A surface rich in acidic side chains, with greasy patches among them, poses a double problem for a binder: charged groups need partners to make up for the water they lose, while nonpolar ones need a close fit. The site here is such a surface, formed mostly by helices and partly by a strand of a type II toxin-antitoxin RelE/ParE family toxin from Chitinophagaceae. All structures and binding effects described here come from computation, not experiment.

Target sequence: MIYNVVFSDRSRKELEESWAWYEERQYGLGDRFSEAVINVIEQIETDPDKGLSRNTRFREAIVKTFPFLVIYRVDKQDKVIFIHSIFHSNRNPRGKYKV

Starting antibody Fv: VH: EVQLVESGGGLVQPGGSLRLSCAASGFTIRKYYIHWVRQAPGKGLEWVASINVKRGNTYYADSVKGRFTISADTSKNTAYLQMNSLRAEDTAVYYCARDAIGSSSVGPFLLHYWGQGTLVTVSS VL: DIQMTQSPSSLSASVGDRVTITCRASQSIGDRLAWYQQKPGKAPKLLIYSASSLMSGVPSRFSGSRSGTDFTLTISSLQPEDFATYYCQQYDSESPRATFGQGTKVEIK

This is the structural model for those sequences.
Amino acid sequence: MIYNVVFSDRSRKELEESWAWYEERQYGLGDRFSEAVINVIEQIETDPDKGLSRNTRFREAIVKTFPFLVIYRVDKQDKVIFIHSIFHSNRNPRGKYKV
Amino acid sequence: EVQLVESGGGLVQPGGSLRLSCAASGFTIRKYYIHWVRQAPGKGLEWVASINVKRGNTYYADSVKGRFTISADTSKNTAYLQMNSLRAEDTAVYYCARDAIGSSSVGPFLLHYWGQGTLVTVSS
Amino acid sequence: DIQMTQSPSSLSASVGDRVTITCRASQSIGDRLAWYQQKPGKAPKLLIYSASSLMSGVPSRFSGSRSGTDFTLTISSLQPEDFATYYCQQYDSESPRATFGQGTKVEIK
Repeated sequence: MIYNVVFSDRSRKELEESWAWYEERQYGLGDRFSEAVINVIEQIETDPDKGLSRNTRFREAIVKTFPFLVIYRVDKQDKVIFIHSIFHSNRNPRGKYKV
Repeated sequence: EVQLVESGGGLVQPGGSLRLSCAASGFTIRKYYIHWVRQAPGKGLEWVASINVKRGNTYYADSVKGRFTISADTSKNTAYLQMNSLRAEDTAVYYCARDAIGSSSVGPFLLHYWGQGTLVTVSS
Repeated sequence: DIQMTQSPSSLSASVGDRVTITCRASQSIGDRLAWYQQKPGKAPKLLIYSASSLMSGVPSRFSGSRSGTDFTLTISSLQPEDFATYYCQQYDSESPRATFGQGTKVEIK
């Protein structure tokens, strides 16, 4: 099954900001971060149920090397993977699921 | 180091054809969108075409639809712009550029990495 | 299609002046607007993303803002190296089209 991946406005901004933050620290590090996120999303496309289920709506997948989680939900009927957040692990976890 | 190097520009007659190349190094083009942006002498930037290299989706400005074809060869890490039925108004410096973040299903087209450009002159 | 209307097309200013360049989107694009600087014979350089966020290495005299579909680039105190042409660019994700404004040439007075 081929799923369409859709980013929320929140996750798109988080991805842009985190890419820029890492790139400022070291040339090419932003690219390594964004590629790590893309690799996780590709794994989710292959196995949407692989991420840890935290509640009836959301799953979490770990971004390798970087302290981030991909927080997503799966709409199997419409074949959509909705990326809710690219969440920094050190943030207050109460913010994971806010819109 | 991320680099993009355009080649294949030159002088061509109206109605002619030309193929531009964008050779990439320091990254794998399969992970990104590759874009062509042109700039006519003394004029502004005009987006021309984009490709999602992984999925093969292509997108074109209305001014070039049906005449230009963007493609990529991942084994050569190179993108191409085939330009057919060239017109005088196609005269420009052609840049290839890479988006900042990558080509999943959706990406911001923040054009952080640019080549040096290659000049295409369409004149009789 | 989303059209970007940029103004003015050119301006003359002195070192130290406050310079303001505007860009209007033909429909809502949220914050998905970038600003680029281009010097003669060079490729454009990304300055600002998400309407107001500065790229690394961009001096703090540059700022961006948004009001609805109106976007503004401000240079608070113009420096000699800031004489260049500036472009806005929308990057709305629903269509993978990169649309540029017409450009604003900032010249020394």

Numbering runs sequentially along each chain. Antibody residues are marked heavy or light, and all others belong to the target.

The first design combines heavy R55S, heavy L110I and light Y49D. Heavy R55 forms a salt bridge with target E45, heavy L110 grazes E16, and light Y49 rests against E16 and A20. Predicted affinity decreases, and the starting antibody is kept. No reliable pose emerges, so the new contacts are unknown. Losing a salt bridge and placing an aspartate near E16 are both plausible costs.

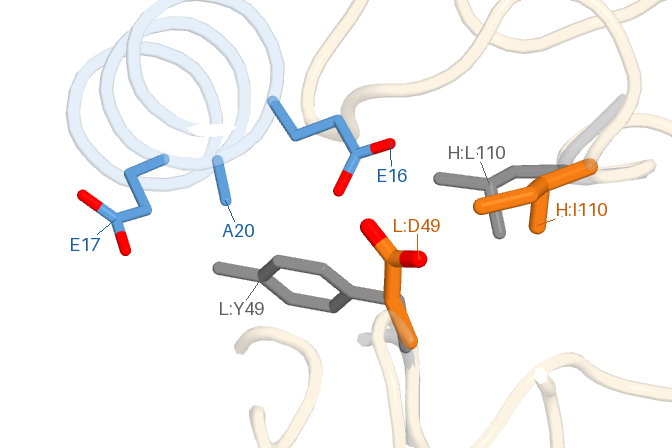
Light Y49D and heavy L110I are laid onto the earlier pose near target E16, E17 and A20, with old side chains gray, new ones orange and target residues blue. The close-ups each come from a single predicted structure, whose polar contacts are dashed; the text goes by what most predictions agree on, which may be fewer bonds.

Heavy I101V shortens a CDR-H3 side chain lying against target L15, E16 and W19. The swap is predicted to be neutral and is not kept. Valine reaches the same residues, so the extra carbon of isoleucine seems dispensable.

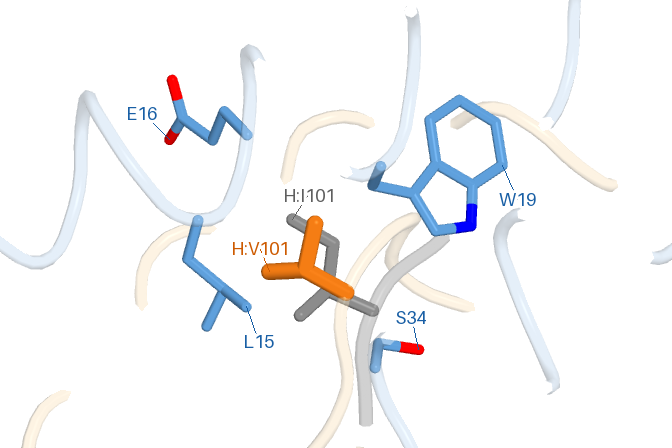
Heavy I101V is shown with target L15, E16, W19 and S34.

Heavy R55F, S104F and S105I come together. Heavy R55 pairs with target E45, heavy S104 brushes V5, I38, I41 and E45, and heavy S105 hydrogen-bonds to the V5 backbone. The calculation disfavors this design. Heavy F104 settles against V5, F7, I38, I41 and E42, and heavy I105 against F7, R12 and L15. However, the E45 bridge, the V5 hydrogen bond and the bridge from light R32 to D9 all disappear. The added nonpolar contact apparently fails to repay these losses.

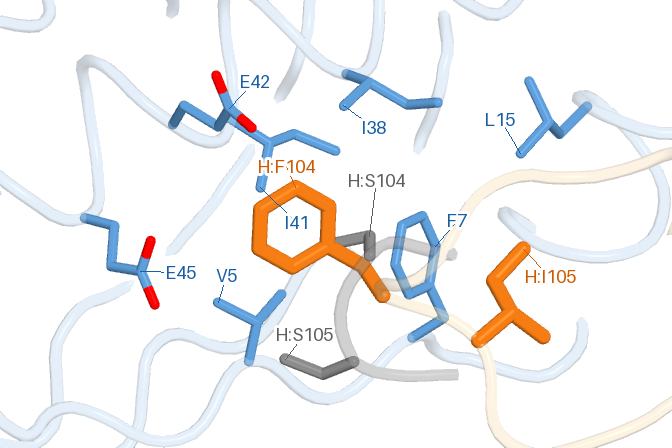
Heavy S104F and S105I are shown with target V5, F7, L15, I38, I41, E42 and E45.

Heavy G102A adds a methyl group at a CDR-H3 position with no steady target contact. Predicted affinity increases, making this the best design so far. Heavy A102 nestles against target S34, E35 and I38 and forms a backbone hydrogen bond to S34, although heavy S105 loses some contact with V5. The methyl probably fills a small gap against the helix, and alanine may also steady the loop, being less flexible than glycine.

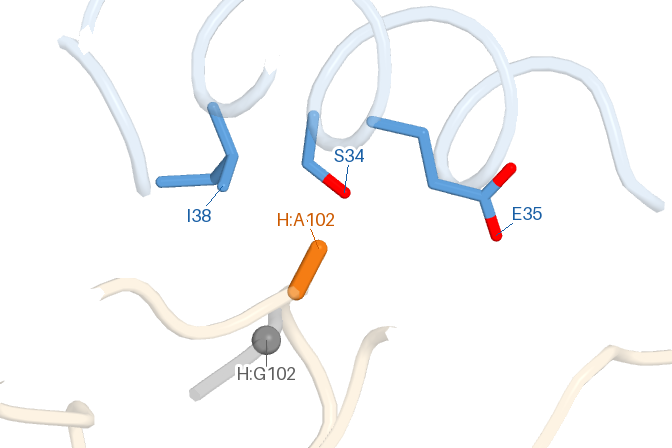
Heavy G102A is shown with target S34, E35 and I38.

On that background, heavy V106S replaces a valine that only skims target V5, F7 and R12. Predicted affinity is about the same, and the swap is set aside. Serine stays at the margin, near V5, V6 and F7, while heavy R55 gains a hydrogen bond to the Y3 backbone. The valine probably buries too little surface to matter.

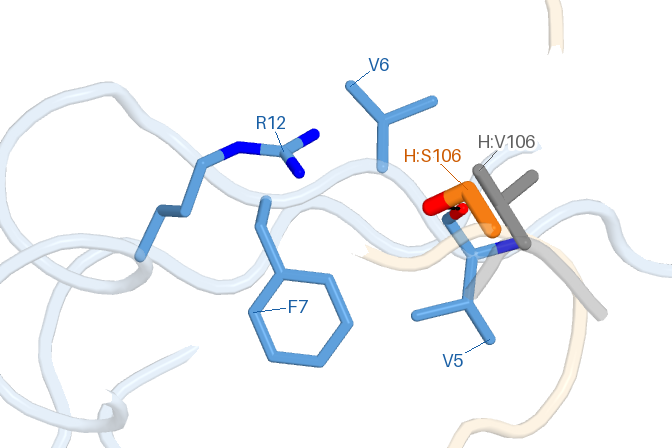
Heavy V106S is shown with target V5, V6, F7 and R12.

The next design makes the conservative swaps heavy R55K, heavy Y113F and light S50T. Heavy R55 bridges to target E45, heavy Y113 lightly touches W19, E23, Y27 and D31, and light S50 grazes K13 and E16. Together they are predicted to weaken binding. Yet heavy K55 keeps the bridge, heavy F113 leans on W19, and light T50 meets K13 and hydrogen-bonds to E16. These contacts do not explain the decline.

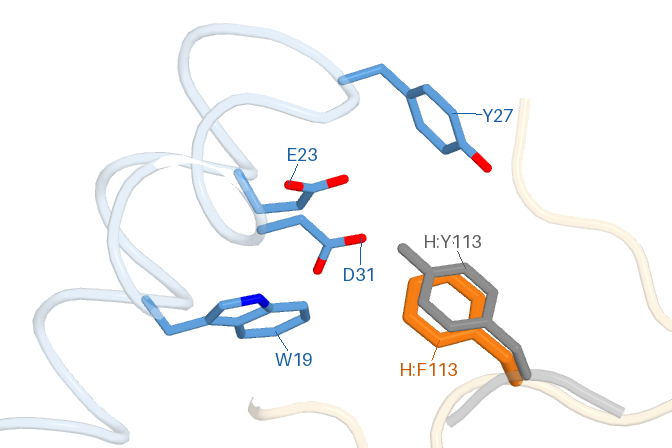
Heavy Y113F is shown with target W19, E23, Y27 and D31.

Heavy Y32D, light Y49F and light Y91F each replace a tyrosine. Heavy Y32 lies against target E35 and hydrogen-bonds to it, light Y91 does likewise with E16, and light Y49 covers E16 and A20. Predicted affinity is far lower. Light F49 retains its contacts, but heavy D32 and light F91 hold none steadily, and heavy A102 loses its bond to S34 and its contact with E35. Replacing a hydrogen-bond donor with a negative charge beside E35 is a likely cause, though it is not tested alone.

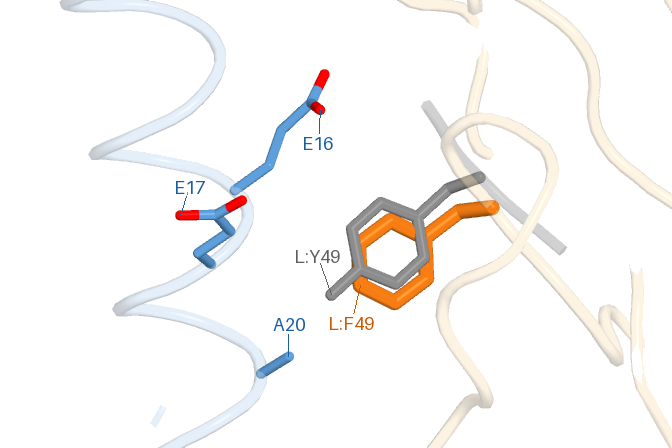
Light Y49F is shown with target E16, E17 and A20.

Heavy P108L, heavy Y113T and light Y91S follow. Heavy P108 just reaches target R12, heavy Y113 sits loosely by W19, E23, Y27 and D31, and light Y91 hydrogen-bonds to E16. The combination is predicted to be deleterious. Heavy L108 now presses against R12 and light S91 hydrogen-bonds to it, while heavy T113 falls out of contact and light S50 picks up a bond to E16. Removing aromatic bulk or the proline's rigidity could loosen the binding loops, but the effects cannot be separated.

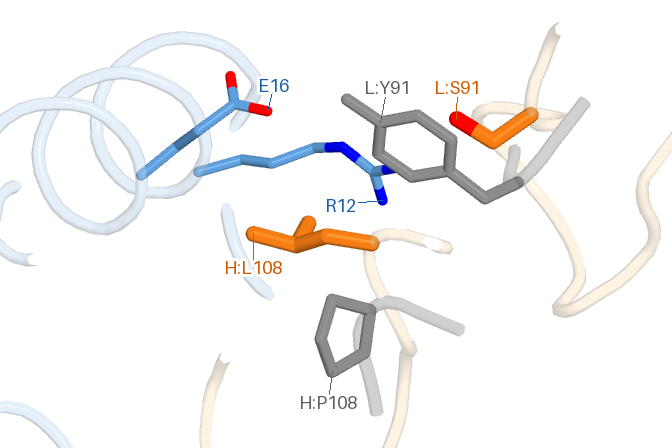
Heavy P108L and light Y91S are shown with target R12 and E16.

Another design joins heavy A100L with heavy I101V and V106S. Heavy A100 touches target W19 and makes a backbone hydrogen bond to it, heavy I101 contacts L15, E16, W19 and S34, and heavy V106 skims V5, F7 and R12. This set is predicted to strengthen binding and becomes the best design so far. Heavy L100 keeps the hydrogen bond and spans both W19 and E16, while heavy V101 gives up E16 and heavy S106 stays peripheral. Light S50 also gains a bond to E16, and heavy R55 one to the Y3 backbone. Since the other swaps were each neutral alone, leucine is the likeliest contributor.

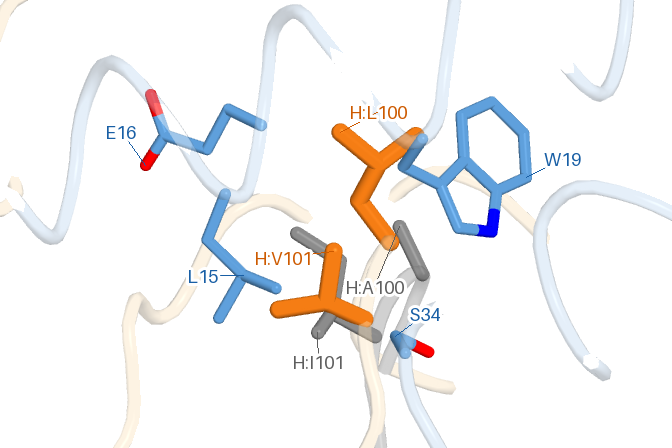
Heavy A100L and I101V are shown with target L15, E16, W19 and S34.

Starting from this new design, heavy H112L changes another side chain resting on target W19. Predicted affinity hardly moves, so histidine stays. Leucine also lies against the tryptophan, suggesting that this contact does not need an aromatic or polar group.

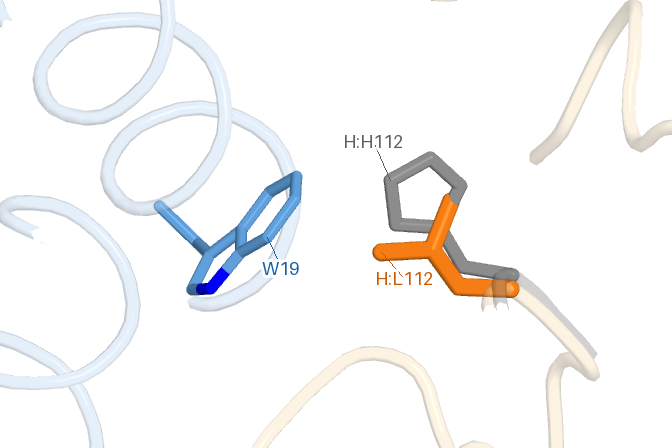
Heavy H112L is shown with target W19.

Light M55L alters a CDR-L2 methionine that likewise contacts target W19. The calculation shows no clear preference, and methionine remains. Leucine makes only glancing contact, which suggests that this position contributes little to the grip on W19.

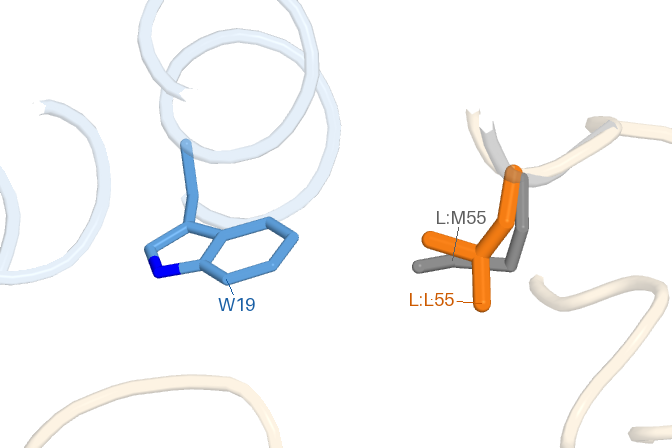
Light M55L is shown with target W19.

Heavy S104T adds a methyl to a serine that now sits against target V5. It is predicted to be neutral and is not adopted. Threonine contacts F7 and I38 instead, apparently trading one small nonpolar contact for another.

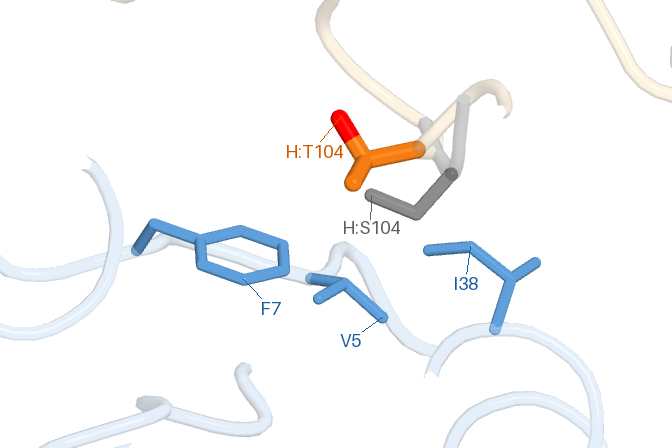
Heavy S104T is shown with target V5, F7 and I38.

Heavy D99G removes a CDR-H3 aspartate with no steady target contact. Predicted affinity is essentially unchanged, and aspartate stays. Glycine makes no contact either, though heavy S104 shifts from target V5 toward I38 and E45. Removing a negative charge seems to gain little when it does not meet the acidic surface.

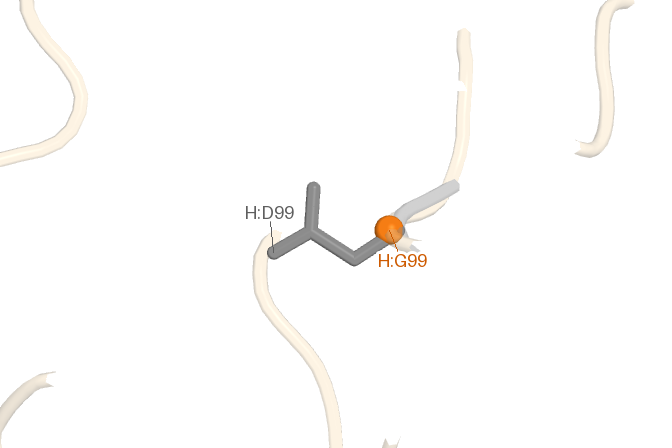
Heavy D99G is shown with no target residue close enough to be drawn.

Heavy S105R puts a long, positive side chain in place of the serine bonded to the target V5 backbone. The calculation rates it about equal, so serine is retained. Arginine bonds to the Y3 backbone instead, while heavy R55 loses its own bond there. This looks like an exchange of partners without net gain.

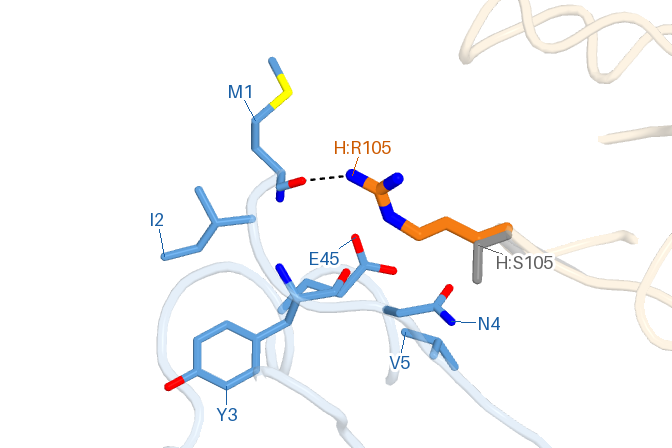
Heavy S105R is shown with target M1, I2, Y3, N4, V5 and E45.

Heavy S104T and light M55L return alongside light G30N. Heavy S104 contacts target V5, light M55 contacts W19, and light G30 has no steady partner. Predicted affinity stays level, and none is carried forward. Light N30 gains a hydrogen bond to D9, heavy T104 meets I38, and light L55 eases away from W19. The new bond may merely replace one that water already supplies.

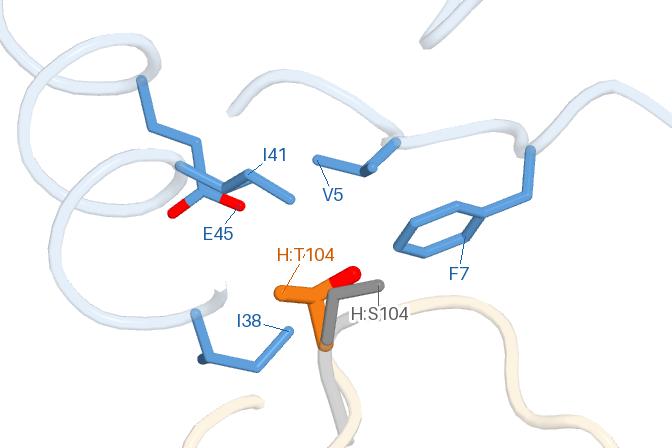
Heavy S104T is shown with target V5, F7, I38, I41 and E45.

Heavy L100A restores the starting alanine where leucine covers target E16 and W19. Predicted affinity decreases, so leucine stays. Alanine preserves the backbone hydrogen bond and some W19 contact but no longer reaches E16, and heavy S104 loses V5. This isolates the value of leucine, which probably comes from burying more of the tryptophan and the glutamate's carbon chain.

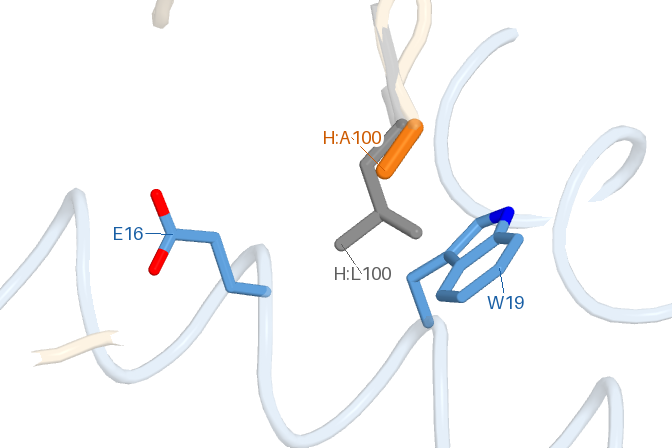
Heavy L100A is shown with target E16 and W19.

Light Y91R replaces a tyrosine that in this background only brushes target E16. The swap is predicted to be neutral and is left out. Arginine forms a salt bridge with E16 but also approaches the positive R12, so attraction and repulsion may cancel.

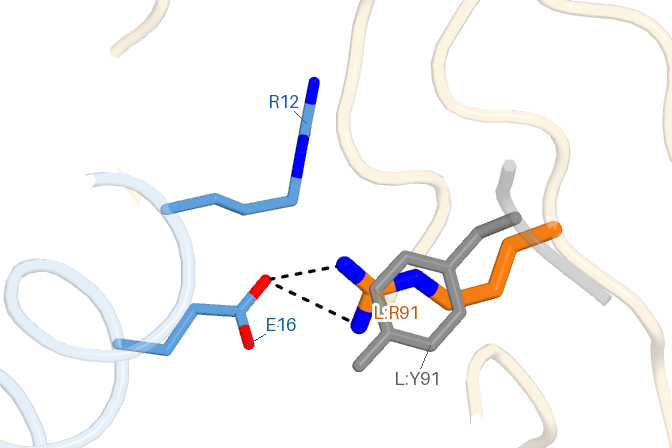
Light Y91R is shown with target R12 and E16.

The best design overall carries heavy A100L, I101V, G102A and V106S, all in CDR-H3. Its modelled interface is confident, and its predicted affinity is far higher than that of the starting antibody.

Final sequence: VH: EVQLVESGGGLVQPGGSLRLSCAASGFTIRKYYIHWVRQAPGKGLEWVASINVKRGNTYYADSVKGRFTISADTSKNTAYLQMNSLRAEDTAVYYCARDLVASSSSGPFLLHYWGQGTLVTVSS VL: DIQMTQSPSSLSASVGDRVTITCRASQSIGDRLAWYQQKPGKAPKLLIYSASSLMSGVPSRFSGSRSGTDFTLTISSLQPEDFATYYCQQYDSESPRATFGQGTKVEIK

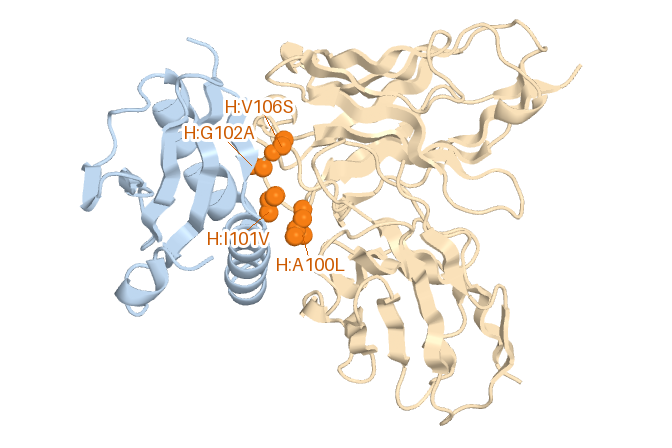
The final complex is shown with the target pale blue, the binder pale orange, and heavy A100L, I101V, G102A and V106S as orange spheres.

The predictions favor a snug nonpolar core in CDR-H3: leucine at heavy 100 against target W19 and E16, valine or isoleucine at heavy 101 against L15 and W19, and alanine at heavy 102 against S34, E35 and I38. Around it, the favored design matches the target's charges, pairing heavy K31 with E35, heavy K54 with E42, heavy R55 with E45, heavy R98 with D31, light R32 with D9 and light D31 with K13. Heavy Y32 and light S50 add hydrogen bonds to E35 and E16, though none of these polar partners is tested alone.

Heavy 99, 106 and 112 and light 55 tolerate the swaps tried, as do heavy 104, heavy 105 and light 91 when changed singly, but none offers a predicted gain alone. On the evidence of combined swaps, the calculations argue against placing aspartate beside the target's glutamates, replacing heavy R55 or Y113, and trading salt bridges and hydrogen bonds for nonpolar bulk.